# Side-chain replacements in a nanobody designed against ZapA

The target was cell division protein ZapA from a Bacillota bacterium: MGEDRNKVNVRIFGEEYTLKGRANPEYIKEIAHYVDAIMQEIKERNPKLASTQVAVLAAVNIADLYFTSRWNEKGWAAREKGDDKPEGGEE

The starting nanobody, numbered sequentially rather than by an antibody scheme: QVKLEESGGGSVQAGGSLRLSCAASGHISRAYPMGWFRQVPGKEREGVARILLLLDRTWYADSVRDRFTISQDNAKNTVYLQMNSLKLEDTAIYYCTLEKIPVDFSLERRIVWGQGTQVTVSS

A model of the two together, with the target as the first chain:
């Protein structure tokens, strides 16, 4: 009785997964694509990292986006508009 | 090296429209959010609109929601800000931004800024 479940095959950081859920298959692919893109960028910019470290940094980045993003946090009211203001110490 | 070049600023009467463009060059990841900030002289810079390029997901400040639209052109590494129904309070320097993600455990964010483009709305 999994008639309402979608199965989507994705590749993330060189490994294949079957993701299952009721969400739109295109959305499932978008999630996987974004995680893969972050992991690839981290590895490209810091090739010394082990794959597990790349995964941890990707998760930290996604968590940070979640907590600082106004759209992801409509129920989380602690942030002010414009939270991504430029930092004054950059030269 | 990432460089951002804005264009499209200028003067317009209240109620009018302008379209800003920001071309990104150098090593670009679509996982980096891009967006626009603005600054009125004497005030802090404020976020206006943000787009997550890879997913084409957008965010807007409440003050510009329903009047401004951020979009992208994948083929040209360019983001746009369509500004409609412009108000006097929209007068500011508009900066294109790209938010690099931390790639080590220092967890420091880095924002790349364009040079800024002036938008002046008159009555």
């Amino acid at each position: 009785m999994g008639e309402d479940r979608n199965k989507v095959n994705v590749r993330i950081f060189g490994e294949e997964y079957t993701l299952k859920g009721r969400a739109n298959p295109e959305y499932i692919k978008e999630i996987a694509h974004y995680v893969d893109a972050i992991m690839q960028e981290i590895k490209e910019r810091n090739p010394k990292l082990a794959s597990t470290q790349v995964a941890v940094l990707a998760a930290v980045n996604i968590a940070d986006l979640y907590f600082t993003s106004r759209w992801n946090e409509k129920g989380w009211a602690a942030r002010e508009k414009g939270d991504d203001k430029p930092e004054g110490g950059e030269e | 090296q990432v460089k951002l070049e804005e264009s499209g600023g200028g003067s317009v009467q209240a109620g009018g429209s302008l379209r800003l463009s920001c071309a990104a060059s150098g090593h670009i990841s679509r996982a980096y959010p891009m967006g626009w900030f603005r600054q009125v002289p004497g005030k802090e810079r404020e976020g206006v609109a943000r787009i997550l390029l890879l997913l084409d997901r957008t965010w807007y400040a409440d003050s510009v929601r329903d009047r401004f639209t951020i979009s992208q052109d994948n083929a040209k590494n360019t983001v746009y800000l369509q500004m409609n129904s412009l108000k006097l309070e929209d007068t500011a320097i508009y900066y294109c931004t790209l938010e690099k993600i931390p790639v080590d455990f220092s967890l420091e964010r880095r924002i790349v800024w364009g040079q800024g483009t002036q938008v002046t709305v008159s009555s």

Every structure and binding effect described here is a computational prediction, not a measurement.

## Pro102Ile and Arg110Asp

Together, Pro102Ile and Arg110Asp in CDR3 were predicted to stabilize the complex greatly, and both were carried forward. Position 102 kept its backbone hydrogen bond to target Asn61. Arg110 had only grazed target Glu90, whereas Asp110 formed a salt bridge with Lys81. The binder also shifted, relieving an unfavorable approach of its Lys100 to target Arg45. Neither replacement could be credited alone.

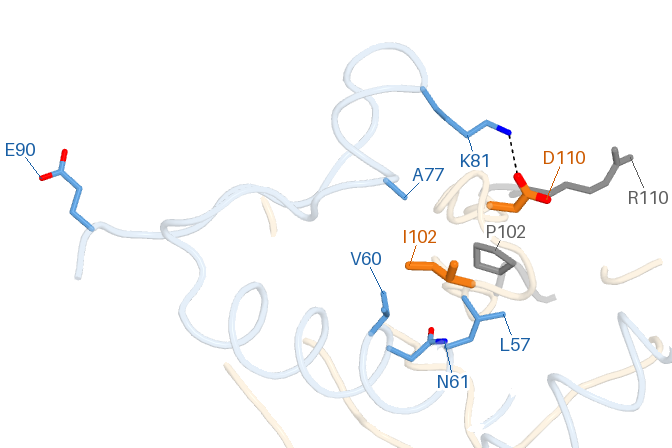
Pro102Ile and Arg110Asp near target Asn61, Lys81 and Glu90, with old side chains gray, new ones orange and target residues blue. The close-ups each come from a single predicted structure, whose polar contacts are dashed; some don't hold up in repeat predictions, and the text doesn't count them.

## Phe105Gln

The Phe105Gln mutant bound less favorably in the model than the best design so far. In CDR3, Phe105 had rested against target Gln53, Val56 and Leu57, but glutamine only brushed Gln53. A polar amide was probably a poor partner for this largely hydrophobic patch.

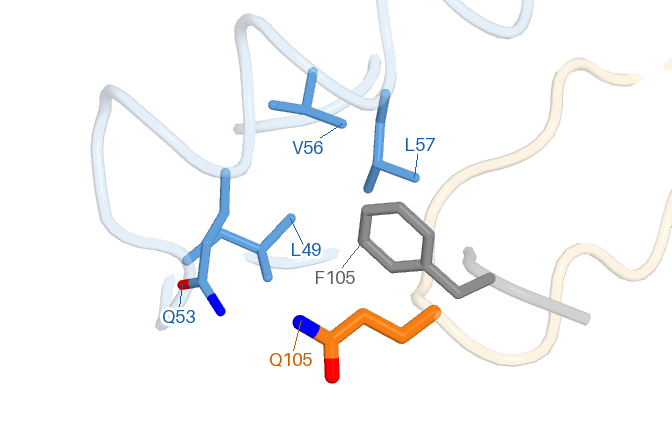
Phe105Gln with target Gln53, Val56 and Leu57.

## Ile101Leu

With Ile101Leu in CDR3, the binder was expected to bind better, and this became the best design so far. Both isomers lay against target Ile38, Glu41 and Asn61, so the contacts did not readily explain the gain. Leucine, branching farther from the backbone, may simply have fitted better.

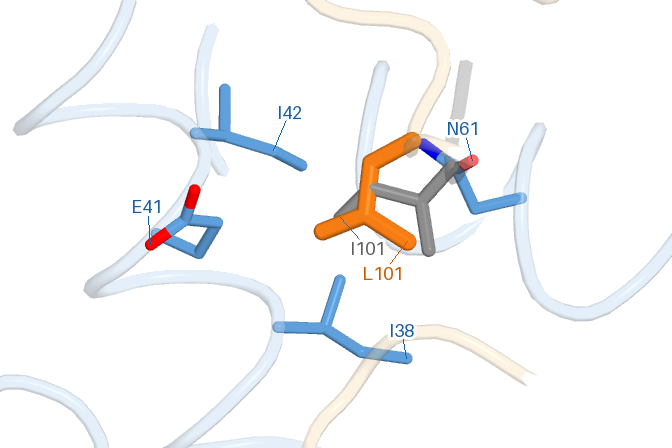
Ile101Leu with target Ile38, Glu41 and Asn61.

## Leu101Asp

Leu101Asp strongly destabilized the modelled complex. Aspartate gained a backbone hydrogen bond to target Arg45 but lost the contact with Ile38. It also put a carboxylate against target Glu41, probably a costly substitute for hydrophobic packing.

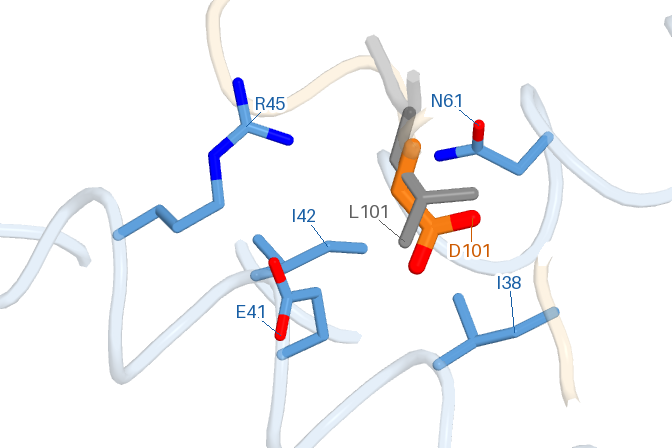
Leu101Asp with target Ile38, Glu41, Arg45 and Asn61.

## Phe105Val

The Phe105Val mutant was computed to bind far less favorably than the best design so far. Valine made no lasting contact where the ring had covered target Gln53, Val56 and Leu57, and the binder moved. Taken with the glutamine result, this suggested that the site needed reach as well as hydrophobicity.

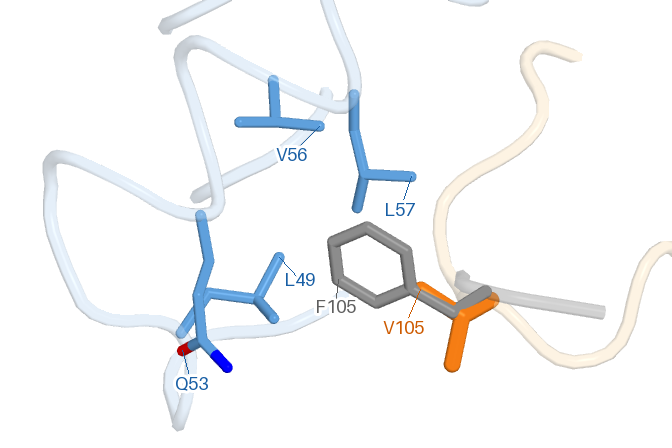
Phe105Val with target Gln53, Val56 and Leu57.

## Ile111Phe

Given Ile111Phe in CDR3, the binder was expected to bind about as well as before, and the replacement was not kept. Isoleucine had no persistent partner, while the ring reached target Arg79. Binder Glu46 also came close to target Glu73, and that repulsion may have offset any benefit.

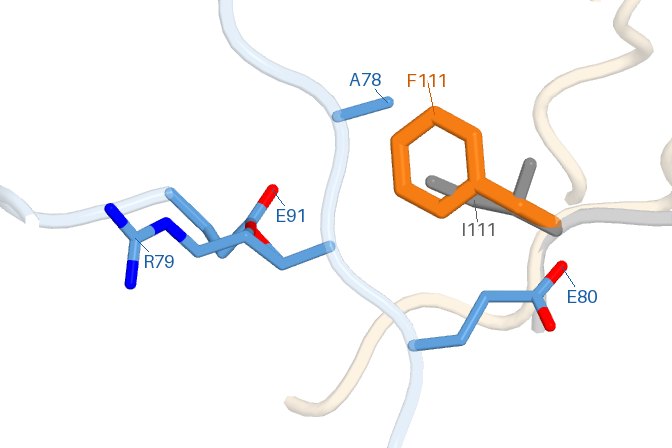
Ile111Phe with target Arg79 and Glu80.

## Arg50Leu and Leu101Val

Combining Arg50Leu in CDR2 with Leu101Val destabilized the predicted complex. Leu50 still met target Trp76 but lost arginine's hydrogen bonds to Thr68 and its contact with Trp71. Val101 touched target Glu41 and Ile42, giving up Ile38 and Asn61. The binder repositioned, and either replacement could have been responsible.

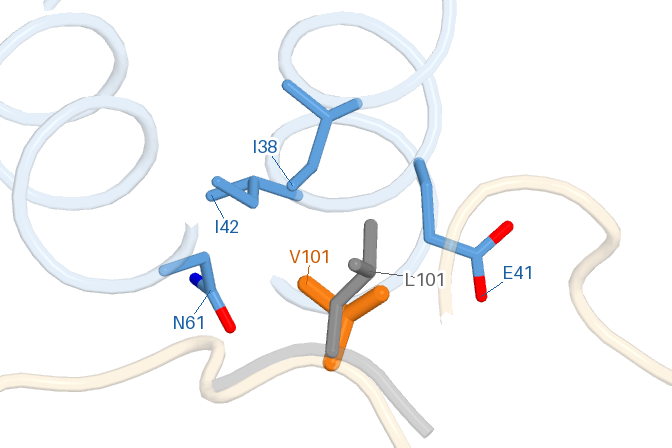
Leu101Val with target Ile38, Glu41, Ile42 and Asn61.

## Leu54Phe

In the model, the CDR2 mutant Leu54Phe bound about as favorably as the best design so far, so leucine stayed. The ring preserved the contacts with target His33 and Tyr34 and added Ala37, which binder Ala31 in turn lost. The extra bulk seemed mainly to redistribute packing.

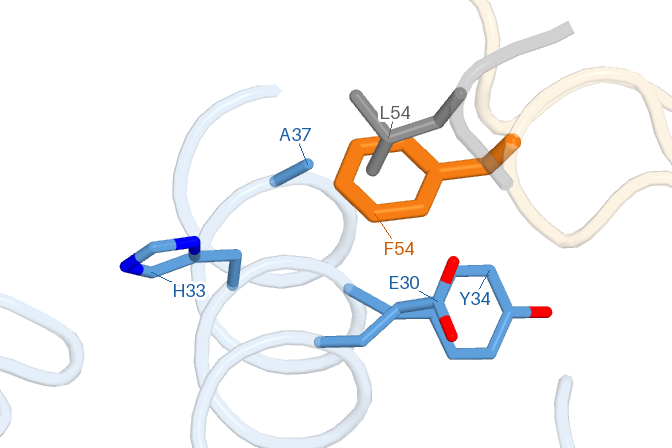
Leu54Phe with target His33, Tyr34 and Ala37.

## Asp104Pro

With Asp104Pro in CDR3, predicted binding was far worse. Aspartate had only skimmed target Asn46 and Leu57, and the mutant could not be placed reliably enough to interpret its contacts. Proline may have distorted the loop between binder Val103 and Phe105, both of which had gripped the target.

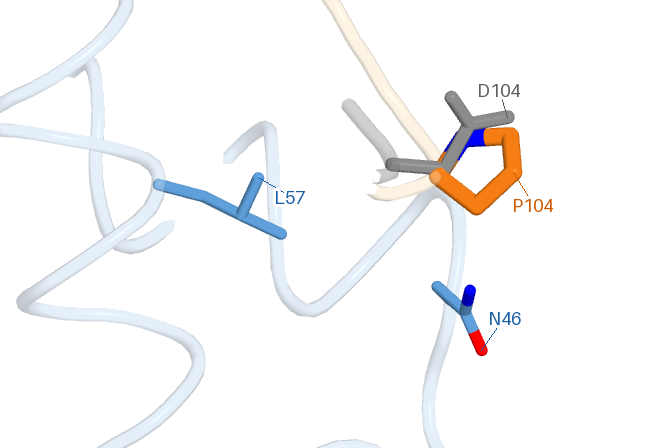
Asp104Pro with target Asn46 and Leu57.

## Tyr32Glu and Thr97Pro

Tyr32Glu in CDR1 and Thr97Pro in CDR3 together left computed stability about unchanged, and neither was kept. Tyr32 had leaned on target Glu41 and hydrogen-bonded to it. Glu32 faced that like charge but formed a salt bridge with target Arg45, perhaps an even trade. Pro97 lost only a marginal contact with target Trp76.

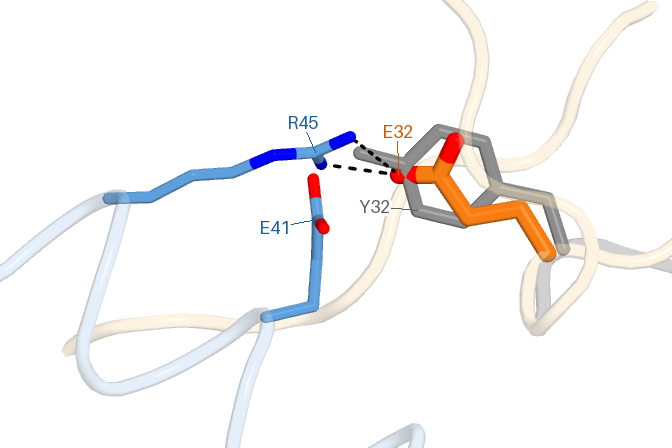
Tyr32Glu with target Glu41 and Arg45.

## Leu101Asn and Leu107Val

The CDR3 mutant carrying Leu101Asn and Leu107Val bound far less favorably in the model than the best design so far. Like aspartate, Asn101 stayed against target Glu41 and Asn61 but lost Ile38. Position 107, already only grazing target Leu57 and Val60, kept just a faint contact with Val60. Position 101 was the likelier cause, though it was not isolated.

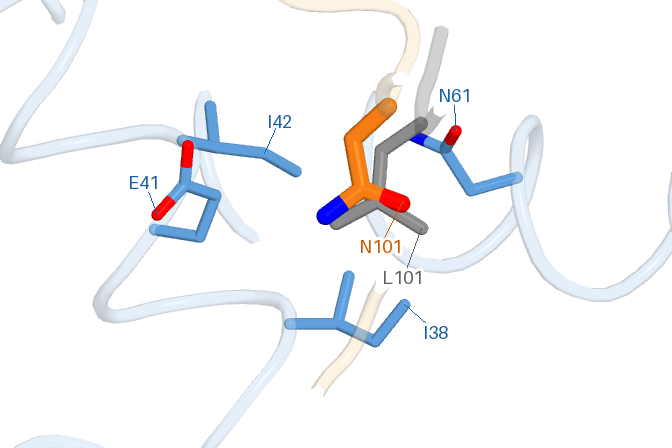
Leu101Asn with target Ile38, Glu41 and Asn61.

## Pro33Ile

Given Pro33Ile in CDR1, the binder was expected to bind better, and this mutant became the best design so far. Both residues made only glancing contact with target Leu65, so any benefit was probably indirect. Binder Trp59 now settled on Leu65, but it had also done so in mutants that brought no gain.

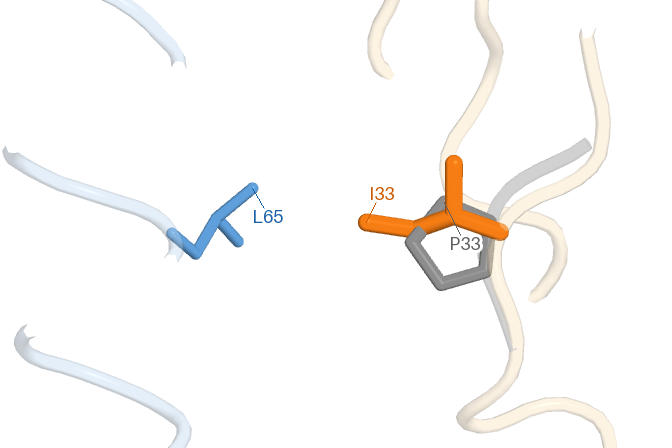
Pro33Ile with target Leu65.

## Glu108Ser

Glu108Ser in CDR3 left the modelled complex about as stable as before and was not adopted. Glutamate had sat near the like charge of target Asp83, whereas serine found no regular partner. That repulsion, involving a loop near the target's C-terminus, apparently cost little.

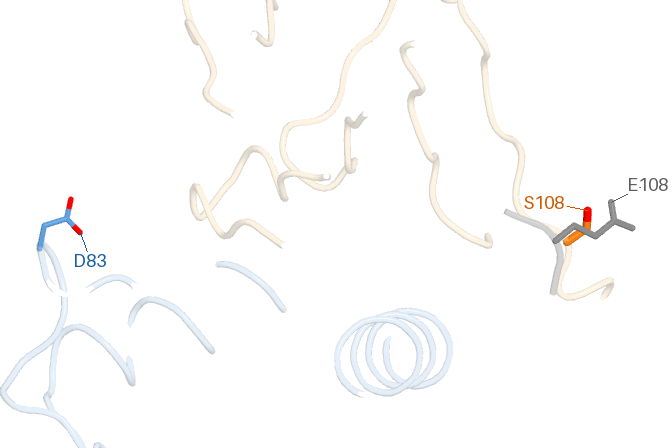
Glu108Ser with target Asp83.

## Leu101Phe

The Leu101Phe mutant was predicted to bind less favorably than the best design so far. The ring met the same target residues as leucine, Ile38, Glu41 and Asn61, but binder Ala31 lost its contact with Ile38, and binder Arg50 approached the like charge of target Arg79. Phenylalanine may have been too bulky for the site.

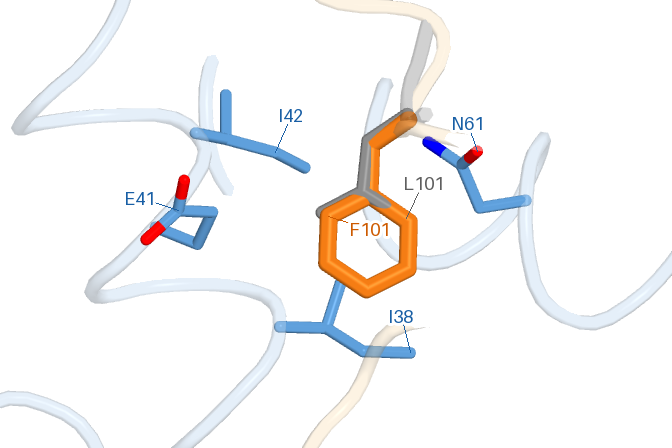
Leu101Phe with target Ile38, Glu41 and Asn61.

## Arg50Asn and Arg109Leu

With Arg50Asn and the CDR3 replacement Arg109Leu, the binder was expected to bind worse. Asn50 still touched target Trp76 but lacked the hydrogen bond to Thr68. Leu109 exchanged a salt bridge with target Asp64 for packing against Arg79, and the binder shifted. Either lost polar interaction could have mattered.

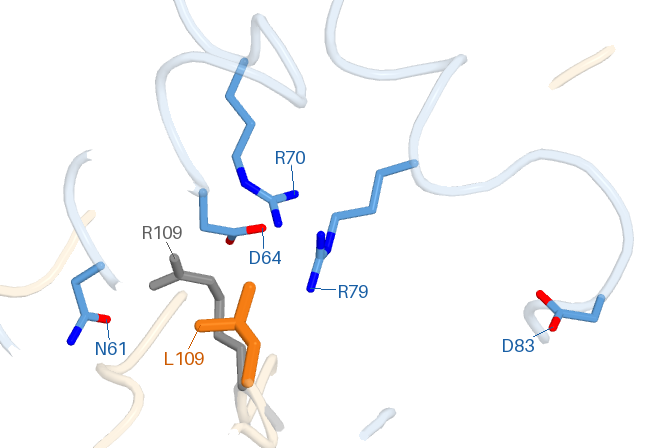
Arg109Leu with target Asp64 and Arg79.

## Ser29Leu and Trp59Thr

Ser29Leu in CDR1 with Trp59Thr in CDR2 greatly destabilized the computed complex. Leu29 contacted target Glu41 as serine had. Trp59 had covered target Leu65 and Ser69 and hydrogen-bonded to the latter, whereas threonine merely brushed Trp76. The binder moved, and its Ala31 and Tyr32 lost their packing. Removing the indole was the more plausible cause, although it was not tested alone.

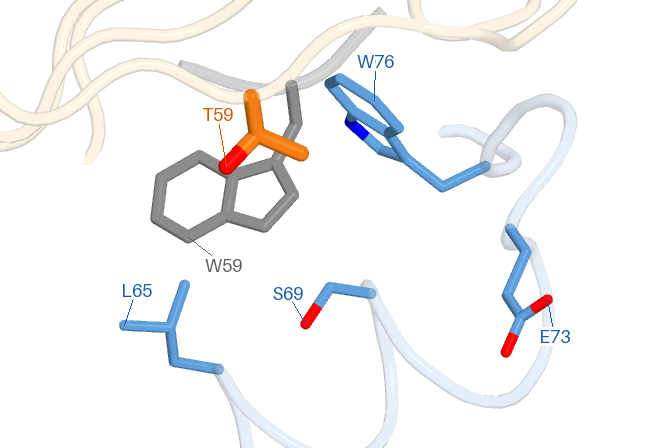
Trp59Thr with target Leu65, Ser69 and Trp76.

## The final design

The best design overall carried Pro33Ile, Ile101Leu, Pro102Ile and Arg110Asp. It had a confidently modelled interface and was predicted to bind far better than the starting nanobody.

Its sequence was: QVKLEESGGGSVQAGGSLRLSCAASGHISRAYIMGWFRQVPGKEREGVARILLLLDRTWYADSVRDRFTISQDNAKNTVYLQMNSLKLEDTAIYYCTLEKLIVDFSLERDIVWGQGTQVTVSS

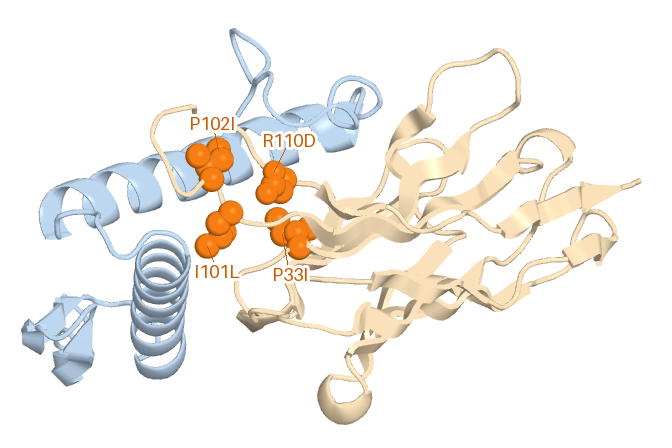
The final complex, with the target pale blue, the binder pale orange and the side chains that differ from the start as orange spheres.

## What ZapA wants from a binder

The predictions favored hydrophobic side chains of the right size against the target's helices, with the clearest preferences in CDR3. At binder position 101, facing target Ile38, Glu41 and Asn61, leucine outperformed isoleucine, phenylalanine and especially aspartate. Position 105 favored phenylalanine over glutamine or valine for covering target Gln53, Val56 and Leu57. Between them, binder Ile102 and Val103 made backbone hydrogen bonds to target Asn61 and Asn46. The Ile102 and Asp110 pair was favored, although the salt bridge from Asp110 was not among the final contacts, as was isoleucine at 33.

In CDR2, binder Leu52, Leu54 and Leu55 covered target Tyr34, and position 54 tolerated phenylalanine. Paired replacements argued more tentatively for keeping binder Trp59 against target Leu65 and Ser69, Arg50 against Thr68 and Trp76, and Arg109 opposite Asp64.

The predictions disfavored small, polar or oversized replacements at 101, loss of the ring at 105, and proline at 104. Adding a contact at 111 or removing a like charge at 108 brought no computed gain.